The target, a putative pterin-4-alpha-carbinolamine dehydratase, had this sequence: MSDTLSDEEIDRQLPDGWEQDGEEIVRTFEFDSYLPGVGFASGVAGLAEAAWHHPEITITWGEVEVRLTTHDAGGITEKDIDLAARCNEIYE

The starting design, a 79-residue minibinder, had this one: RIDPNITPEQIVEKALSLVYDDVMKMSDEEGFAIALIVVMGRAYVKLGNLTEKRIKELYDLARKRFKEAKAEYRKEQNQ

A model of the two together, with the target as the first chain:
Amino acid sequence: MSDTLSDEEIDRQLPDGWEQDGEEIVRTFEFDSYLPGVGFASGVAGLAEAAWHHPEITITWGEVEVRLTTHDAGGITEKDIDLAARCNEIYE
Amino acid sequence: RIDPNITPEQIVEKALSLVYDDVMKMSDEEGFAIALIVVMGRAYVKLGNLTEKRIKELYDLARKRFKEAKAEYRKEQNQ
């Protein structure tokens, strides 16, 4: 069972571009068109499956929003931070 | 972010590194499927829309590099 991170720990560890929204962390990734966003989302899904930790992914024109939380822990854990950082490494 | 100077090798190597610890422990088939979808995701980010030629190039390279990584992983497990 992973322990939830305090707000101070989250603030210290949150990767660039991510924000805390209650018990979730979220980032919106930008694209010039639709299909590259779908491709990115599929890559995020691959990262998620590898880690067995799955985000909410919302795809709209030019934007892909990724939201992470650890439901079983009732908040944000290091699993969320780790996967968020890997999403950044695909994107950056 | 589109990067006009990035190479297929750089795309594949970064993608594989991001999932290496997990996919090496899976079956070859399952591990490669996951590695490939991450490769393609990164390719879309760095190159934009992909041509059939580019998709084949990335697939061939991903397959080659995944097999090499698996062989090395198995060699380490035998030490």
């Amino acid at each position: 069972m992973s322990d939830t991170l305090s707000d101070e720990e989250i603030d210290r560890q949150l990767p660039d571009g991510w924000e805390q929204d209650g018990e979730e962390i979220v980032r919106t990734f930008e694209f010039d068109s639709y299909l590259p966003g779908v491709g990115f989302a599929s890559g995020v899904a691959g990262l998620a499956e590898a880690a067995w930790h799955h985000p909410e992914i919302t795809i709209t024109w030019g934007e892909v929003e990724v939201r992470l939380t650890t439901h079983d822990a009732g908040g944000i854990t290091e699993k969320d931070i780790d996967l968020a950082a890997r999403c950044n490494e695909i994107y950056e | 972010r589109i990067d006009p100077n990035i190479t297929p090798e750089q795309i594949v190597e970064k993608a594989l590194s991001l999932v290496y610890d997990d996919v090496m422990k899976m079956s070859d088939e399952e591990g490669f499927a996951i590695a490939l979808i991450v490769v393609m995701g990164r390719a879309y980010v760095k190159l934009g829309n992909l041509t059939e030629k580019r998709i084949k190039e990335l697939y061939d390279l991903a397959r080659k590099r995944f097999k090499e990584a698996k062989a090395e992983y198995r060699k380490e497990q035998n030490q």

The site was a mostly helical face of the target, where small residues such as G39, G46 and A50 lay among hydrophobic ones such as F40, L47 and Y91, along with the charged E49, R86, E89 and E92. The binder met it mainly with its first two helices. All structures and all effects on binding were computed, and none was measured. Each design was compared with the parent sequence, meaning the best one found up to that point.

The first design carried V45K, and its predicted binding outlook was strongly negative. In the second helix, binder V45 had rested against the aromatic target residues F40 and Y91. With lysine, the binder could not be placed with confidence. A long, charged side chain probably suited this hydrophobic patch poorly, since burying a charge costs it the water around it.

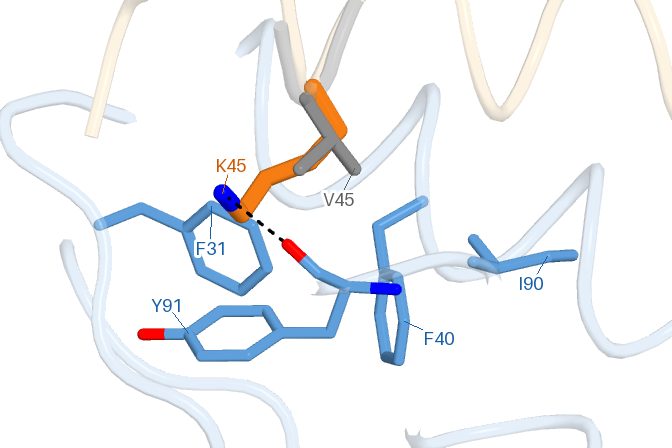
V45K is shown near target F31, F40, I90 and Y91, with the old side chain gray, the new one orange and the target's residues blue. Here and below, any dashes link polar atoms that lie close in one sampled model; the text goes by what most predictions agree on, which may be fewer bonds.

The predicted effect of L18M on affinity was detrimental. Binder L18, in the first helix, had packed against target L47 and E89 and made a backbone hydrogen bond to target R86. Methionine gave no reliable bound structure. It is hydrophobic too, but unbranched and more flexible, so the shape of leucine may have mattered as well as its nonpolar character.

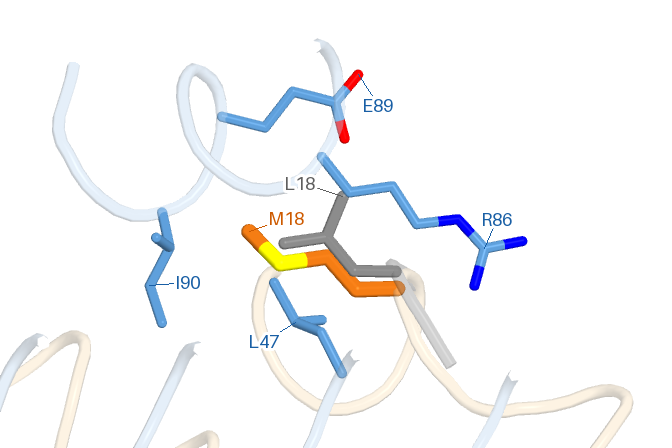
L18M is shown with target L47, R86, E89 and I90.

With L18R and I34T installed, the binder was expected to be far inferior. Besides changing L18, this design replaced the second-helix isoleucine that had covered target G46, E49 and A50. No dependable complex emerged. Both substitutions made nonpolar contact residues more polar, and either could have caused the decline.

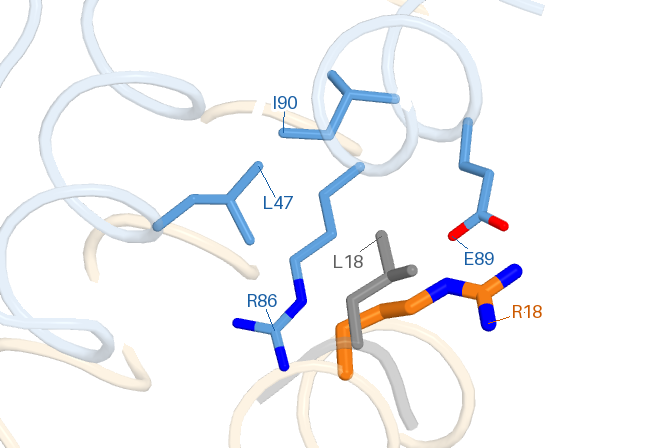
L18R is shown with target L47, R86, E89 and I90.

For V45Y, the computed outlook was very poor. The valine's contacts with target F40 and Y91 gave way to an uncertain binding arrangement. Aromatic rings often pack well together, but tyrosine is much larger than valine. Taken with the lysine result, this suggested that the space favored a compact, nonpolar side chain.

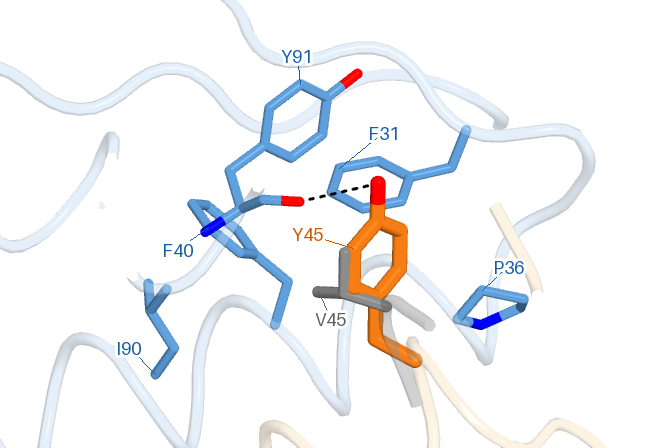
V45Y is shown with target F31, P36, F40, I90 and Y91.

Together, D22G and K46F were highly detrimental to predicted affinity. Binder D22, in the first helix, had touched target A50 and formed a salt bridge with target R86, while binder K46, in the second, had hydrogen-bonded to the backbone of target E92. The new binder had no clear placement. Neither replacement side chain could make those polar interactions, and glycine also tends to destabilize helices, but the two effects could not be separated.

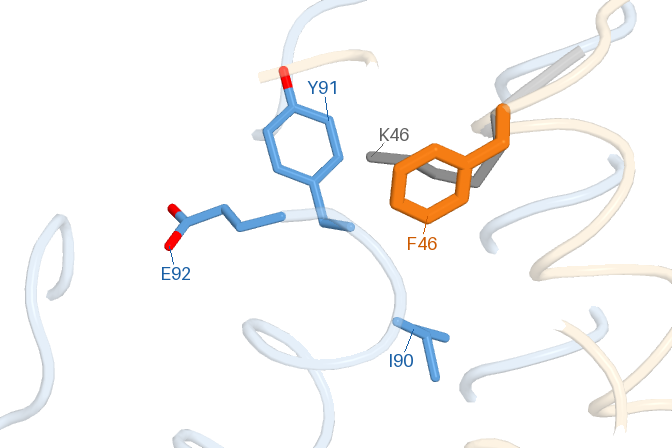
K46F is shown with target I90, Y91 and E92.

With G41L and R42S in its second helix, the binder was predicted to be much weaker. Binder G41 had only grazed target G39, F40, G43 and I90, and binder R42 had hydrogen-bonded to the backbone of target E89 and I90. The resulting complex was too uncertain to interpret. Leucine may have crowded a spot where the helices approached closely, or serine may have been too short to replace the arginine's bonds.

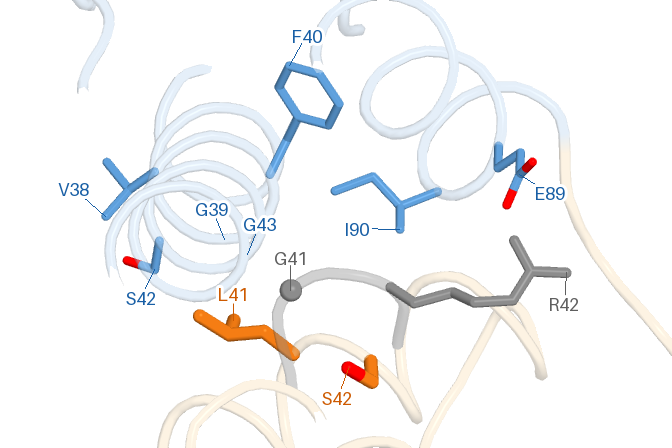
G41L and R42S are shown with target V38, G39, F40, S42, G43, E89 and I90.

The modelled binding outlook for L18N with K46R was sharply negative. The parent sequence had binder L18 against target L47 and E89 and binder K46 bonded to the target E92 backbone, whereas this design had no trustworthy bound position. The polar asparagine was a plausible cause, given that even methionine had fared worse than leucine. Arginine kept the charge at 46, but was never tested alone.

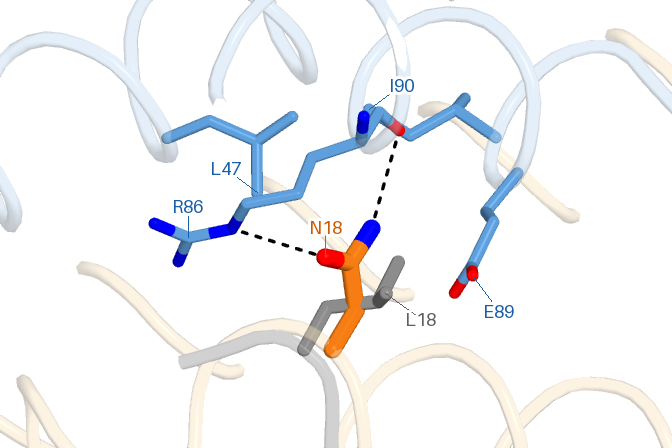
L18N is shown with target L47, R86, E89 and I90.

No appreciable effect on affinity was expected from R1M with Y44I. At the binder's N-terminus, methionine kept the packing and the backbone-to-backbone hydrogen bond with target Y91, but lost the salt bridge to target E92. In the second helix, isoleucine kept the tyrosine's contacts with target L35 and G39 and lost the one with P36. The lost contacts apparently contributed little, unless the substitutions offset each other. The parent sequence was retained.

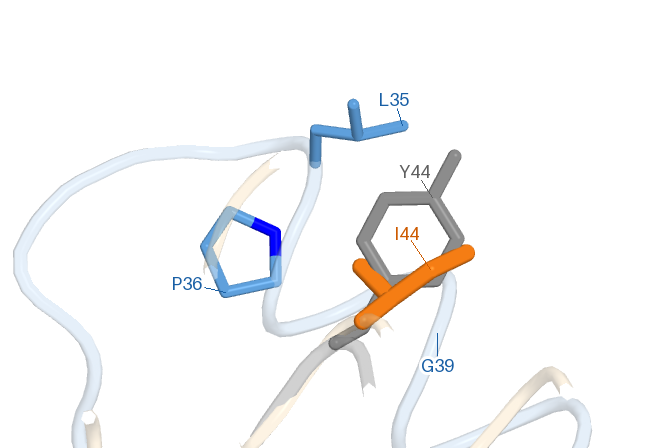
Y44I is shown with target L35, P36 and G39.

With R42I and V45I installed, the binder was computed to be greatly inferior, and its placement became unreliable. Isoleucine at 42 could not supply the arginine's hydrogen bonds to the target E89 and I90 backbone. At 45, it added just one carbon beside target F40 and Y91. Either the missing bonds or a tight fit could explain the result.

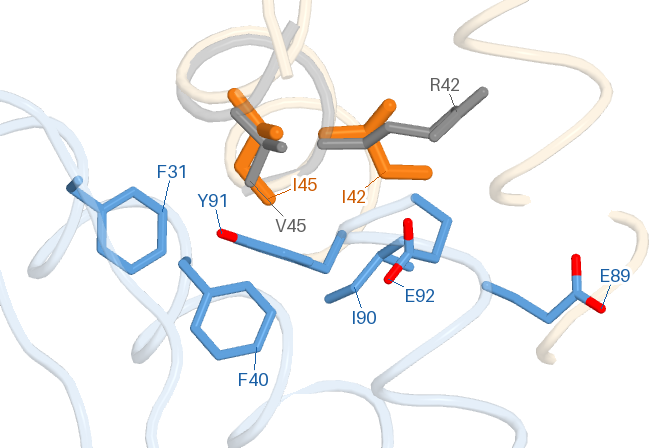
V45I and R42I are shown with target F31, F40, E89, I90, Y91 and E92.

For E30R with R54K, the predicted outlook was strongly positive. Neither original residue had made a lasting contact with the target. The new R30, in the binder's second helix, formed a salt bridge with target E49, while K54, in the third helix, still had no regular partner. Replacing a negative charge near a glutamate with a positive one was the likeliest explanation, although neither substitution was tried alone. Both were carried forward in the new parent sequence.

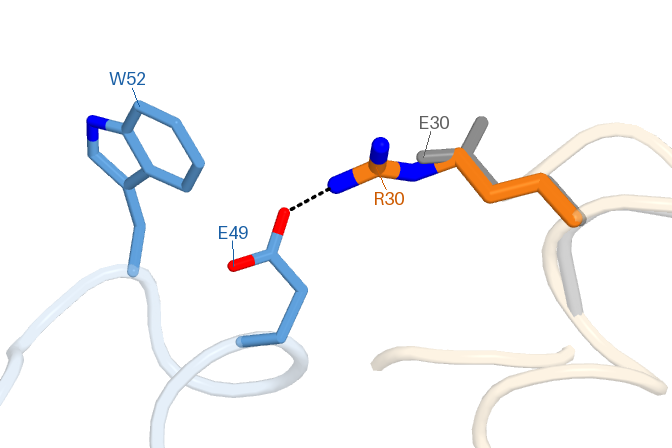
E30R is shown with target E49 and W52.

The computed effect of I37T on affinity was beneficial. In the second helix, the isoleucine had packed against target S42, whereas the threonine lay against target G46. Binder R42 also gained packing with target I90. Glycine leaves a helix surface open to close approach, and the smaller threonine may have let the binder settle more snugly there. I37T joined the parent sequence.

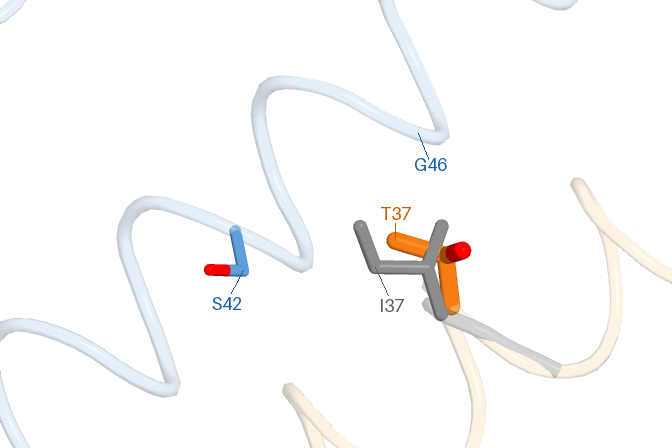
I37T is shown with target S42 and G46.

With N49Y installed, the binder was expected to be about equivalent. The asparagine, in a binder loop, had only brushed target L35 and P36, and the tyrosine found no consistent contact. A larger ring at this edge apparently added nothing useful, and the substitution was not kept.

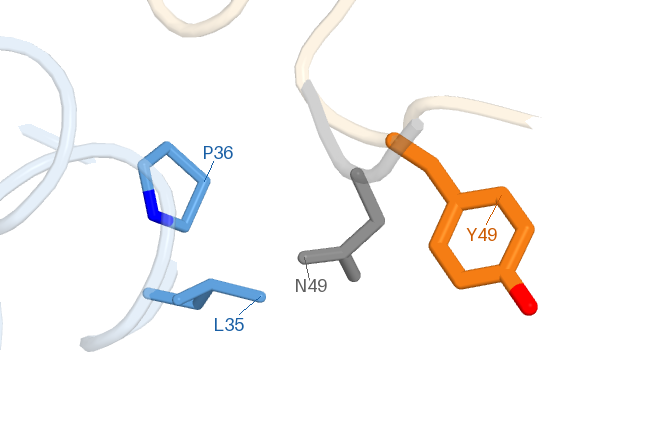
N49Y is shown with target L35 and P36.

The predicted outlook for D22E was neutral. Like the aspartate, the glutamate touched target A50 and formed a salt bridge with target R86. The flexible arginine could presumably accommodate an acid one carbon longer. The parent sequence kept D22.

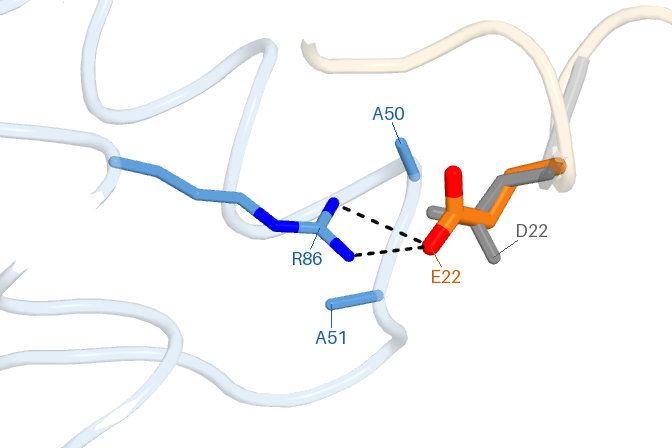
D22E is shown with target A50, A51 and R86.

V38K was severely detrimental to modelled affinity. Binder V38, in the second helix, had sat against target G46 and L47, and with lysine no credible complex was obtained. That nonpolar surface probably offered neither room for the longer side chain nor a partner for its charge.

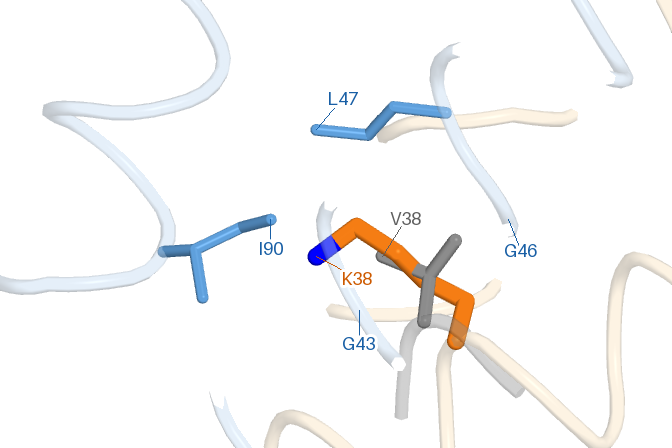
V38K is shown with target G43, G46, L47 and I90.

With L18Y and R42L installed, the binder was predicted to be far inferior. Binder Y18 kept the backbone hydrogen bond to target R86 and packed against target R86, E89 and I90, but lost target L47. Binder L42 still touched target I90 but lacked the hydrogen bond to the target E89 backbone.

Elsewhere, the salt bridges from binder K14 to target E89 and from binder D22 to target R86 disappeared, as did a contact that binder V45 had made with target F31 in the parent sequence. New packing of binder R1 on target E92 and binder V45 on target I90 did not compensate. The interface seemed to have shifted, though neither substitution could be singled out.

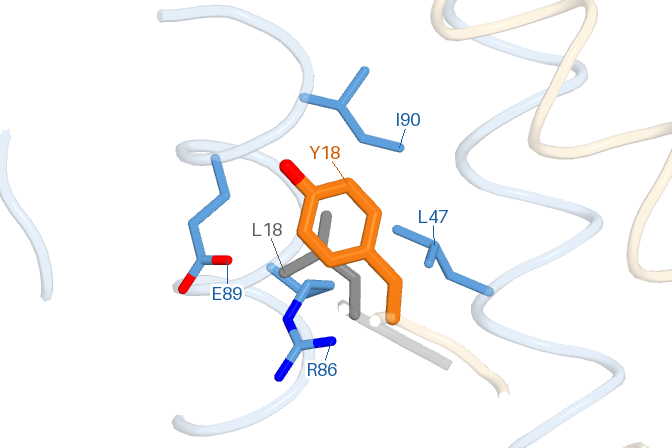
L18Y is shown with target L47, R86, E89 and I90.

For K14L, the computed outlook was essentially unchanged. The lysine, in the binder's first helix, had formed a salt bridge with target E89, which the leucine scarcely reached. Exposed salt bridges often contribute little because water competes for both charges, and that may have applied here. The parent sequence kept K14.

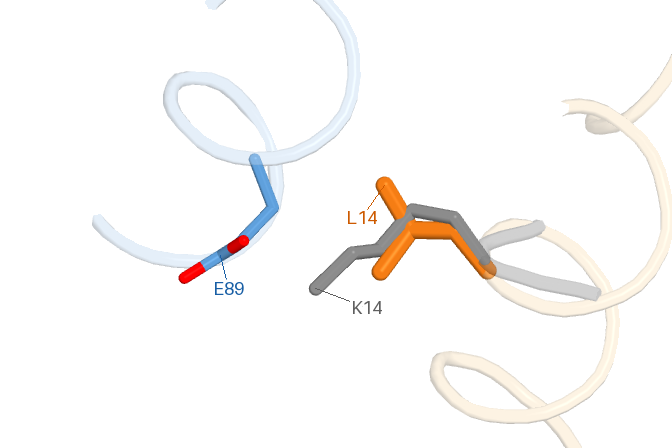
K14L is shown with target E89.

The predicted effect of R30L with V45S on affinity was strongly detrimental. Binder L30 lost the salt bridge to target E49. Binder V45 had packed against target F31, F40 and Y91, whereas serine only skimmed these and I90. Binder T37 also lost target G46, while binder K46 and N49 gained packing with target E92 and P36, respectively. Both the lost charge pair and the underfilled aromatic patch could have contributed.

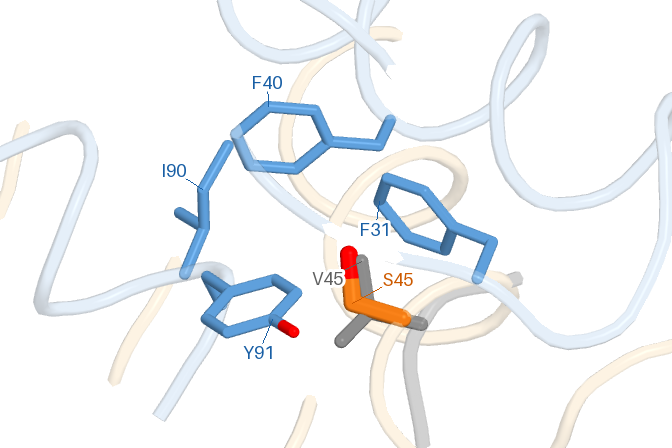
V45S is shown with target F31, F40, I90 and Y91.

The best design overall carried E30R, I37T and R54K. It had a confidently modelled interface and was predicted to bind far better than the starting design. Its sequence was: RIDPNITPEQIVEKALSLVYDDVMKMSDERGFAIALTVVMGRAYVKLGNLTEKKIKELYDLARKRFKEAKAEYRKEQNQ

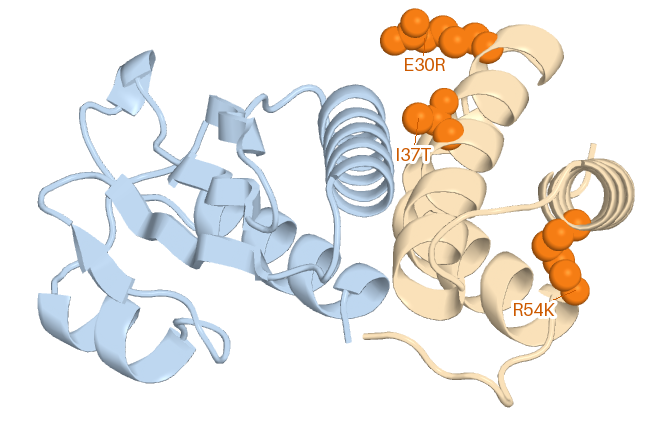
The whole final complex is shown with the target pale blue, the binder pale orange and the side chains that differ from the start as orange spheres.

Against this target, the predictions favored a closely fitted nonpolar center: leucine at binder position 18 against target L47, valine at 38 against target G46 and L47, and valine at 45 against target F31, F40 and Y91. Threonine was preferred to isoleucine at binder position 37, beside target G46. Binder V19 and I34 added packing around target A50, but their individual importance was not established.

Around that center, the predictions favored arginine at binder position 30 facing target E49, either acid at 22 facing target R86, and keeping binder R42 and K46 for hydrogen bonds to the target backbone. The evidence for 30, 42 and 46, and for leaving binder G41 small, came only from paired substitutions. Binder positions 1, 14, 44 and 49 tolerated the changes tried. The changes to avoid, by these predictions, were a buried charge at binder position 38 or 45, a bulky ring at 45, and replacing L18, even with methionine.